# Redesigning an antibody against a bacterial plasmid stabilization protein

The surface this antibody covers joins an exposed strand to neighboring helices, with hydrophobic side chains bordered by charged ones. It belongs to a bacterial plasmid stabilization protein, and the binder is an Fv, the paired heavy-chain and light-chain variable domains.

Target: MQIYFTENFKKKFNKLPGKIQDKFEKRLDMFIKTPSHPFLKVHPLRGNLIGYRAFSVTGDYRVVYKLIDKNSAKFISIGTHAQVYE

Starting design: VH: QVQLVQSGAEVKKPGSSVKVSCKASGGTYDRYIDGWVRQAPGQGLEWVGSVLPDSGTANYARKFQGRVTITADKSSNIAYMELTSLRFEDTAVYYCARGNLAIKSGIGDIVYYYFAVWGQGTTVTVSS VL: QSALTQPPSASGSPGQSVTISCTGTYNNGREIKNVSWYQQHAGKVPKLMIFEVNKRPSGVPDRFSGSKSGNTASLTVSGLQAEDEADYYCSSSEFLSTAMVFGGGTKLTVL

Computed backbone of the complex, before any changes:
Amino acid sequence: MQIYFTENFKKKFNKLPGKIQDKFEKRLDMFIKTPSHPFLKVHPLRGNLIGYRAFSVTGDYRVVYKLIDKNSAKFISIGTHAQVYE
Amino acid sequence: QVQLVQSGAEVKKPGSSVKVSCKASGGTYDRYIDGWVRQAPGQGLEWVGSVLPDSGTANYARKFQGRVTITADKSSNIAYMELTSLRFEDTAVYYCARGNLAIKSGIGDIVYYYFAVWGQGTTVTVSS
Amino acid sequence: QSALTQPPSASGSPGQSVTISCTGTYNNGREIKNVSWYQQHAGKVPKLMIFEVNKRPSGVPDRFSGSKSGNTASLTVSGLQAEDEADYYCSSSEFLSTAMVFGGGTKLTVL
């Protein structure tokens, strides 16, 4: 899986607590190897976010992403459940 | 191997501007970053800013924000640093450097970088 | 903005080993991850000695090595030689960022 990042993702990532950034890097490695890994809790999003997907980082933190194709994803946002679904 | 050649020394008055050029030759990178680092007399290395030539996205150290503009022309392989409202403390050697991106499998974006190749430096003297 | 702290000086006799430390965190308290080391002889341009914590560019002697433990990165120069007398700077860039920071530098003296 090839990963690309939006400027919005990078901006939000850089504001996160360092422990969350560390956990994200581990989950990123997991997603690259096994996008469907159960620990990620990958699910499609609905409503205004139809066409996007999310995976769990730790606790309340989520990554919102979109599949570009079967081998590529674009990470759109990261934050708490409330922050990313607004 | 890429080589970086910078424009010549500059003597400037306080309140003026300077634009330093940095021409790359000899090789090609698929993905790279152009950076600027200065060194005041007897002082250490200080990052000024960097630019991604592919997107034109630049980032600057906080102390230079608003006074510095860093650009790159990918077609001519020339990067520029312009520093405005010059002060006496801006007297320094200004280096351009080309950064290699750390390779991480599965990531199509910058992860980390380090300055693999350095220009010869351009002395900028701010004097009345 | 992140800061990296180095001792202002270090010294050793020819043939000995010297270790230079580089300690710091990113603005959010995260430990530094990717560390590079640069050598600068007096009046010369900086030269990359170590990248990605512990990797050497082609042409850098294997007596230069790098390591990291927690917030502290280290450059070790073994088999110290007179030409190793120089200033040494650590640097780090943040993950997914174009920002970079340098340490204050360490003057290495060969006695």

Numbering runs sequentially along each chain, without an antibody numbering scheme. All structures and binding changes here are computed predictions, not observations. Each variant is built on and compared with the current lead, the best design so far.

## Heavy-chain I107L

Q: Does I107L compromise predicted binding?

A: Yes, it does. In CDR-H3, isoleucine rests against target L28, while leucine also reaches I3 and F5. The extra contacts don't explain the loss, though side-chain shape may matter.

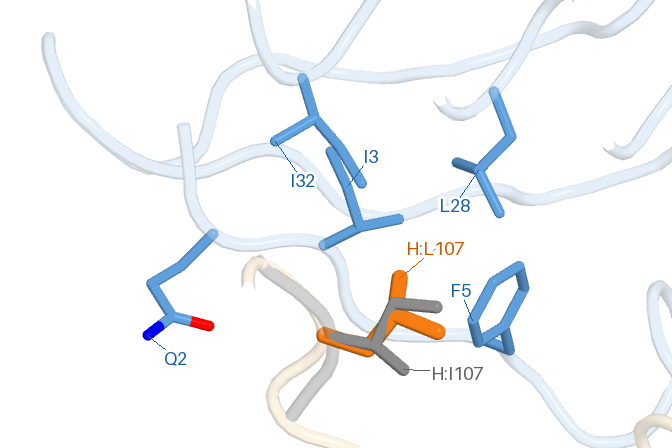
Heavy-chain I107L in close-up, with the old side chain gray, the new one orange, and target residues including I3, F5 and L28 blue. These views use one predicted model apiece and draw its polar contacts as dashes; the discussion ignores those that don't recur across predictions.

## Heavy-chain Y112G

Q: Is Y112G expected to keep, gain or lose binding?

A: Likely to gain, making it the current lead. This CDR-H3 tyrosine only grazes target E25, and glycine makes no lasting contact. Heavy-chain I107 now reaches target I32, and light-chain R30 hydrogen-bonds to Q21 as light-chain N28 loses its bonds. The benefit may be indirect.

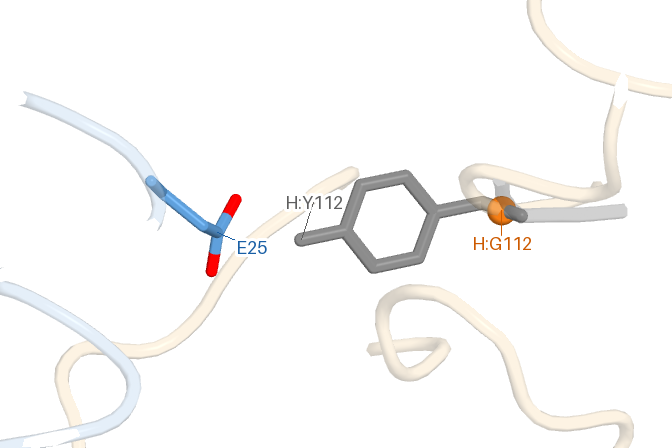
Heavy-chain Y112G beside target E25.

## Heavy-chain I107T

Q: What is the expected effect of I107T?

A: Much weaker binding, with no reliable docking arrangement. Isoleucine lies against target L28 and I32, and smaller, polar threonine probably suits that greasy patch poorly.

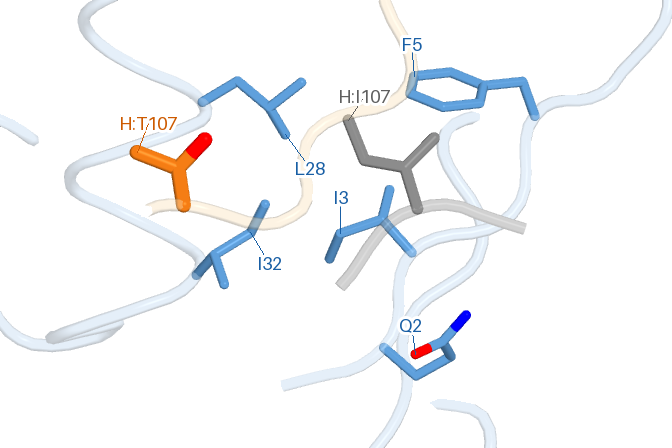
Heavy-chain I107T overlaid on the lead's pose, near target L28 and I32.

## Heavy-chain K104R + I107L + light-chain L96H

Q: Does this trio help or hurt?

A: It hurts predicted binding badly, leaving the placement uncertain. In the lead, CDR-H3's K104 forms a salt bridge with target D29, and CDR-L3's L96 nestles against F5 and F9. Polar histidine may suit those rings poorly, but I107L has already fared worse alone.

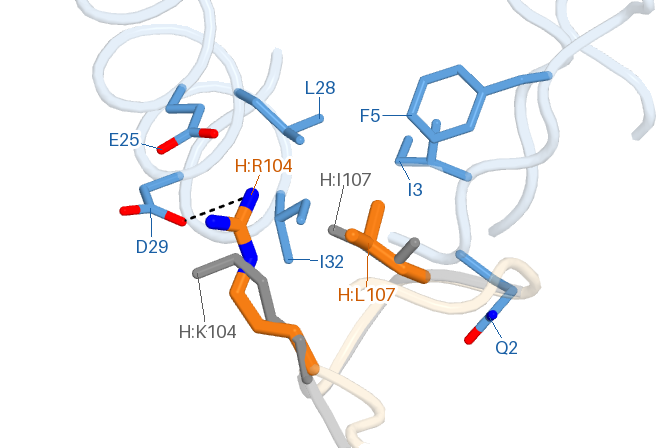
Heavy-chain K104R + I107L near target L28, D29 and I32.

## Heavy-chain D109E + light-chain V53D

Q: Does this pair leave binding intact?

A: No, predicted binding is impaired. Glutamate keeps aspartate's salt bridge to target K10 and contact with F5, adding a hydrogen bond to F5's backbone. Position 53, in CDR-L2, stays clear of the target. These contacts leave the loss unexplained.

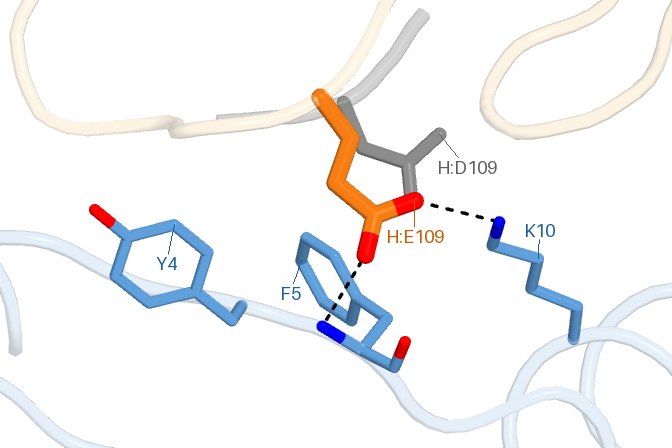
Heavy-chain D109E near target F5 and K10.

## Heavy-chain K104D + light-chain R30A + F95R

Q: Do these replacements compromise binding?

A: Severely, in the prediction, and no dependable pose emerges. K104D puts an acid opposite target D29, and R30A removes CDR-L1's salt bridges to D22 and E25. F95R brings charge where a CDR-L3 ring meets F13, F24 and L28. Any could contribute.

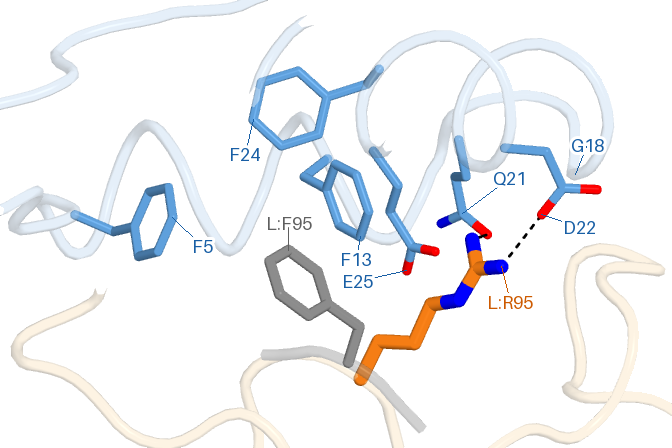
Light-chain F95R near target F13, F24 and E25.

## Heavy-chain G106R

Q: Is G106R expected to keep, gain or lose binding?

A: Likely to keep it, so the lead stands. Arginine preserves glycine's backbone hydrogen bond to target I3 and adds contacts with M1, Q2 and I32. There seems to be room for a long side chain, with little reward.

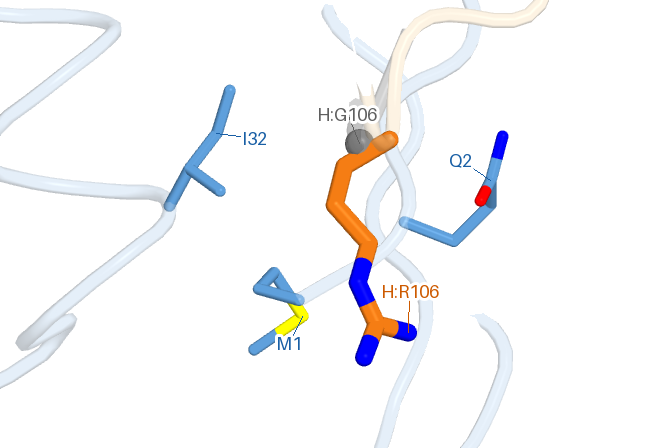
Heavy-chain G106R near target M1, Q2 and I32.

## Heavy-chain D109E

Q: What is the expected effect of D109E alone?

A: Diminished binding, even without light-chain V53D. The contacts with target F5 and K10 persist and offer no explanation. Perhaps the shorter acid positions its charge better.

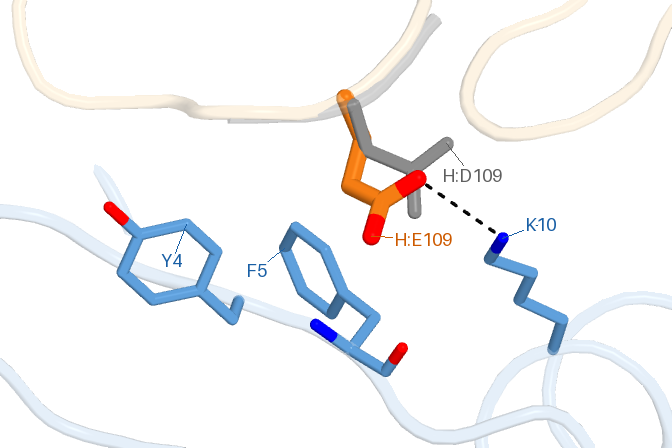
Heavy-chain D109E beside target Y4, F5 and K10.

## Heavy-chain S105E + light-chain R30Y

Q: Does this pair help or hurt?

A: It hurts predicted binding greatly, and the pose becomes uncertain. S105 only brushes target I32, whereas R30 pairs with D22 and E25. Losing that positive charge is a plausible cause, though the added glutamate may contribute.

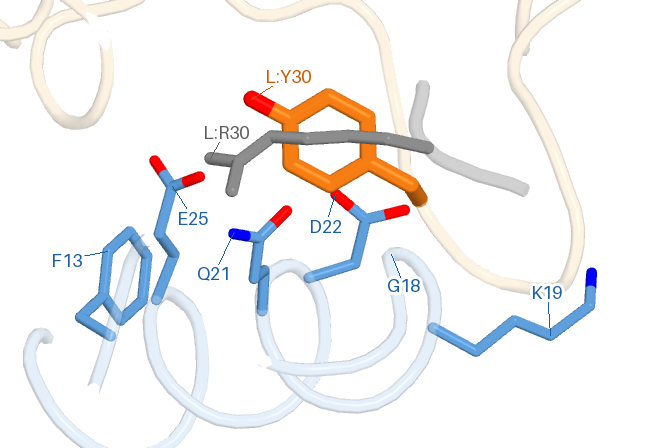
Light-chain R30Y overlaid on the lead's pose, near target D22 and E25.

## Light-chain G29D + E31Y + L96I

Q: Does this trio leave binding intact?

A: No, predicted binding falls sharply. In CDR-L1, aspartate meets target P17, while tyrosine relieves a like-charge encounter with D22 but loses a backbone hydrogen bond there. I96 adds F13 to its F5 and F9 contacts. Heavy-chain I107 leaves target I32 and light-chain R30 leaves G18, but no single culprit stands out.

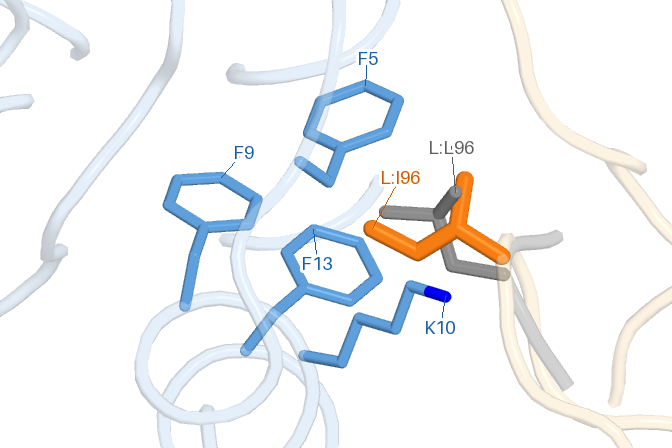
Light-chain L96I among target F5, F9 and F13.

## Heavy-chain G106T + D109L + light-chain L96Y

Q: Do these replacements compromise binding?

A: Yes, predicted binding drops steeply, without a trustworthy pose. Leucine cannot keep the salt bridge to target K10, tyrosine may crowd F5 and F9, and branched threonine might disturb the backbone pairing with I3.

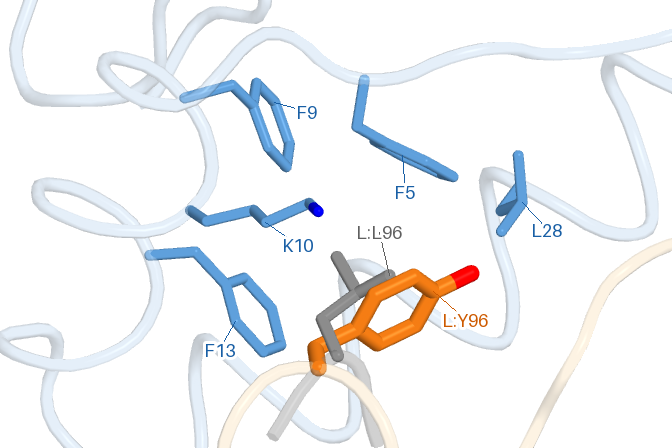
Light-chain L96Y overlaid on the lead's pose, near target F5 and F9.

## Heavy-chain D109M + light-chain K33N

Q: Is this variant expected to keep, gain or lose binding?

A: Likely to lose a great deal, with its placement unresolved. D109 pairs with target K10, and CDR-L1's K33 with D22. Both replacements are neutral, so lost charge pairing is a reasonable explanation.

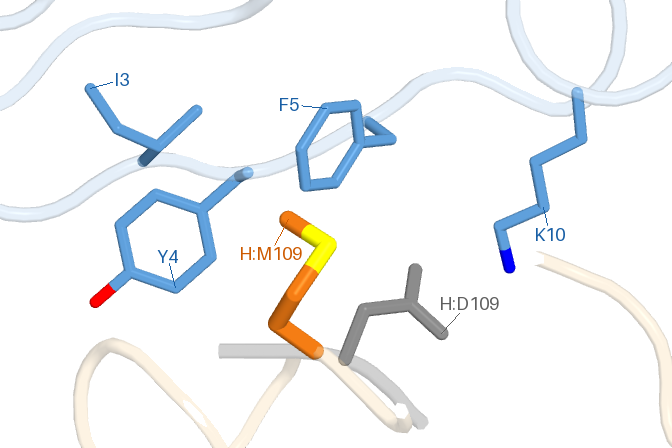
Heavy-chain D109M overlaid on the lead's pose, near target F5 and K10.

## Heavy-chain D109F + light-chain R30H + K33N

Q: What is the expected effect of this trio?

A: Greatly diminished binding and no convincing pose. The charged partners of target K10, D22 and E25 give way to largely neutral side chains, which probably cannot replace their attraction.

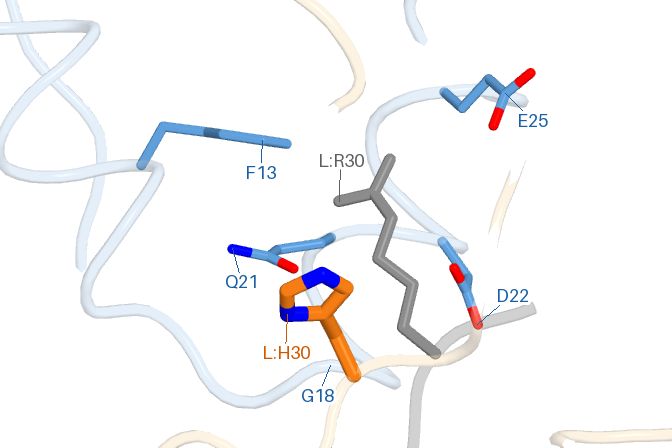
Light-chain R30H near target Q21, D22 and E25.

## Heavy-chain K104R + I107T + G112Y

Q: Does this combination help or hurt?

A: It hurts predicted binding. Arginine keeps the salt bridge to target D29 and adds E25 and L28 contacts, while the restored tyrosine makes no stable contact. Threonine trades L28 and I32 for F5 and a backbone hydrogen bond with Q2. Given its earlier result, it is a likely contributor.

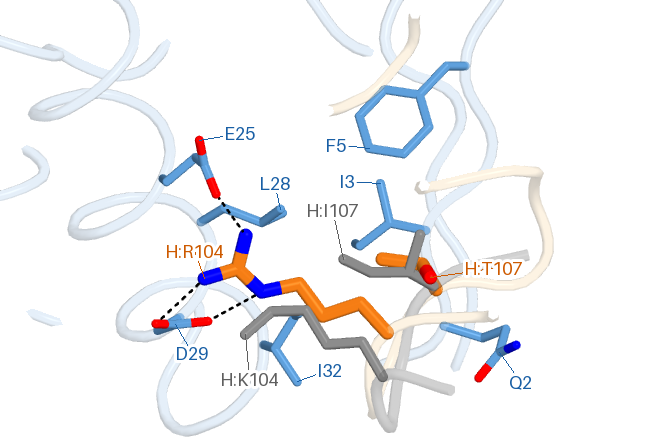
Heavy-chain K104R + I107T near target F5, E25, L28 and D29.

## Heavy-chain G106R + G108H + G112Y

Q: Does this trio leave binding intact?

A: Yes, and predicted binding improves, so it becomes the current lead. Positions 106 and 108 keep their backbone bonds to target I3. Arginine adds I32, histidine lies against Q2 and Y4 and hydrogen-bonds to Q2, and tyrosine skims E25. Light-chain N28 regains its hydrogen bonds. Histidine's new contacts may drive the gain, but it is never tested alone.

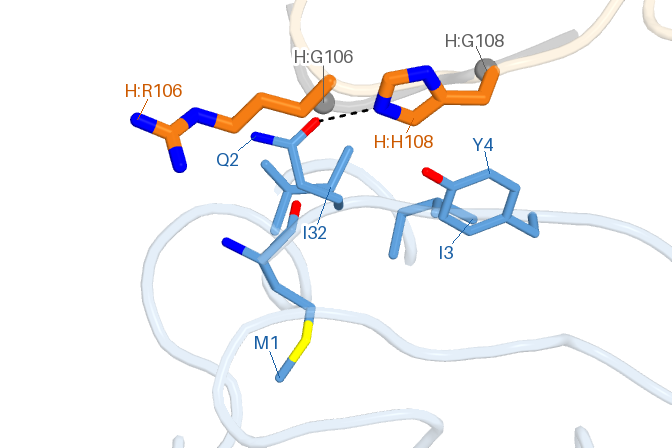
Heavy-chain G106R + G108H near target Q2, I3, Y4 and I32.

## Light-chain F95I

Q: Does F95I compromise predicted binding?

A: Yes, by a wide margin. Isoleucine keeps the contacts with target F13 and E25 but loses F24. The larger, flat ring probably fills this space between helices better.

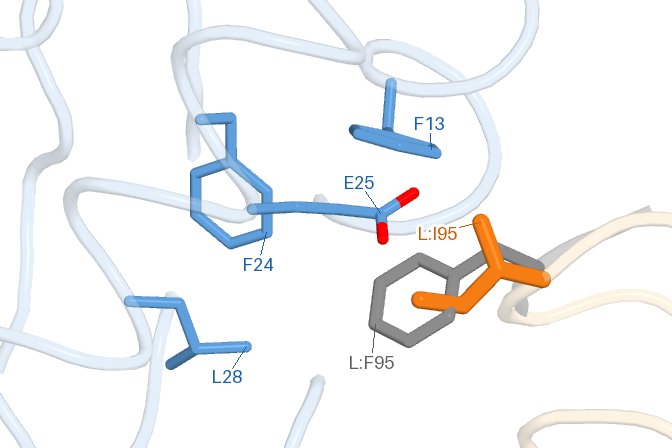
Light-chain F95I near target F13, F24 and E25.

## Heavy-chain R106K + light-chain N28H + F95L

Q: Is this variant expected to keep, gain or lose binding?

A: Likely to lose. Lysine preserves arginine's contacts. Histidine exchanges hydrogen bonds to target L16 and Q21 for one to N14's backbone and contact with K15. Leucine, like isoleucine, misses F24, suggesting that the absent ring contributes.

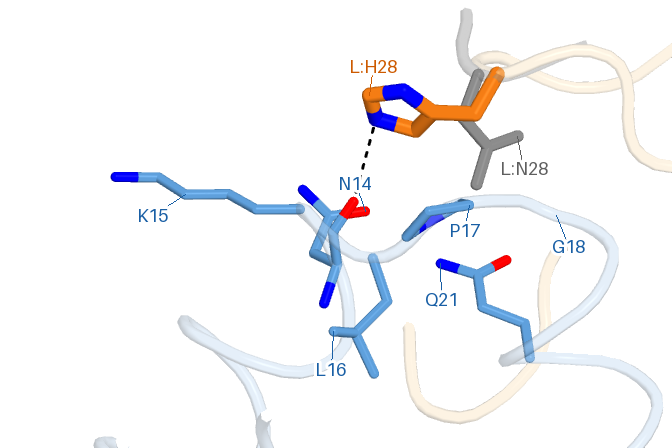
Light-chain N28H near target N14, K15, L16 and Q21.

## Heavy-chain V111T + light-chain S97G

Q: What is the expected effect of this pair?

A: Enhanced binding, and both are carried forward. Neither old residue holds the target, and only the new glycine grazes it, at N14. Heavy-chain I107 gains target F5 as D109 leaves it, heavy-chain Y112 settles against E25, and light-chain L96 gains F13. The two loops may be adjusting, though credit cannot be divided.

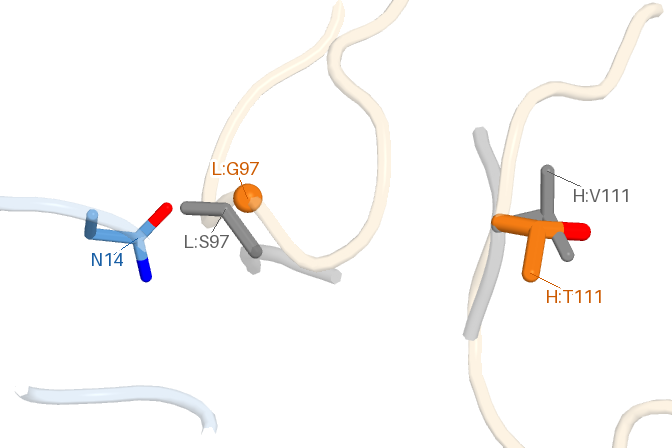
Heavy-chain V111T + light-chain S97G, with target N14.

## What this target wants

The best design carries heavy-chain G106R + G108H + V111T and light-chain S97G, with heavy-chain Y112 restored. It is predicted to bind far better than the start, with a confidently modelled interface.

Final design: VH: QVQLVQSGAEVKKPGSSVKVSCKASGGTYDRYIDGWVRQAPGQGLEWVGSVLPDSGTANYARKFQGRVTITADKSSNIAYMELTSLRFEDTAVYYCARGNLAIKSRIHDITYYYFAVWGQGTTVTVSS VL: QSALTQPPSASGSPGQSVTISCTGTYNNGREIKNVSWYQQHAGKVPKLMIFEVNKRPSGVPDRFSGSKSGNTASLTVSGLQAEDEADYYCSSSEFLGTAMVFGGGTKLTVL

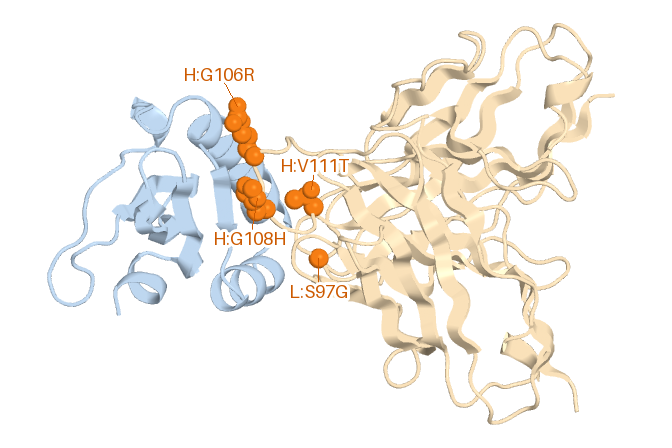
The final complex, with the target pale blue, the binder pale orange and changed side chains as orange spheres.

The predictions favor pairing the backbone of heavy-chain 106 and 108 with target I3. Arginine is tolerated at 106, and histidine at 108 adds contacts with Q2 and Y4.

For the hydrophobic patch around target F5, F9, F13, L28 and I32, they favor heavy-chain I107 and light-chain F95 and L96. Even similar replacements at 107 and 95 fare worse, while the evidence for L96 comes only from combinations.

At the rim, they favor short, acidic heavy-chain D109 opposite target K10, and positive light-chain R30 and K33 opposite D22 and E25. The modelled results argue against removing these charges, putting polar side chains on the hydrophobic patch, or assuming that more contacts mean tighter binding.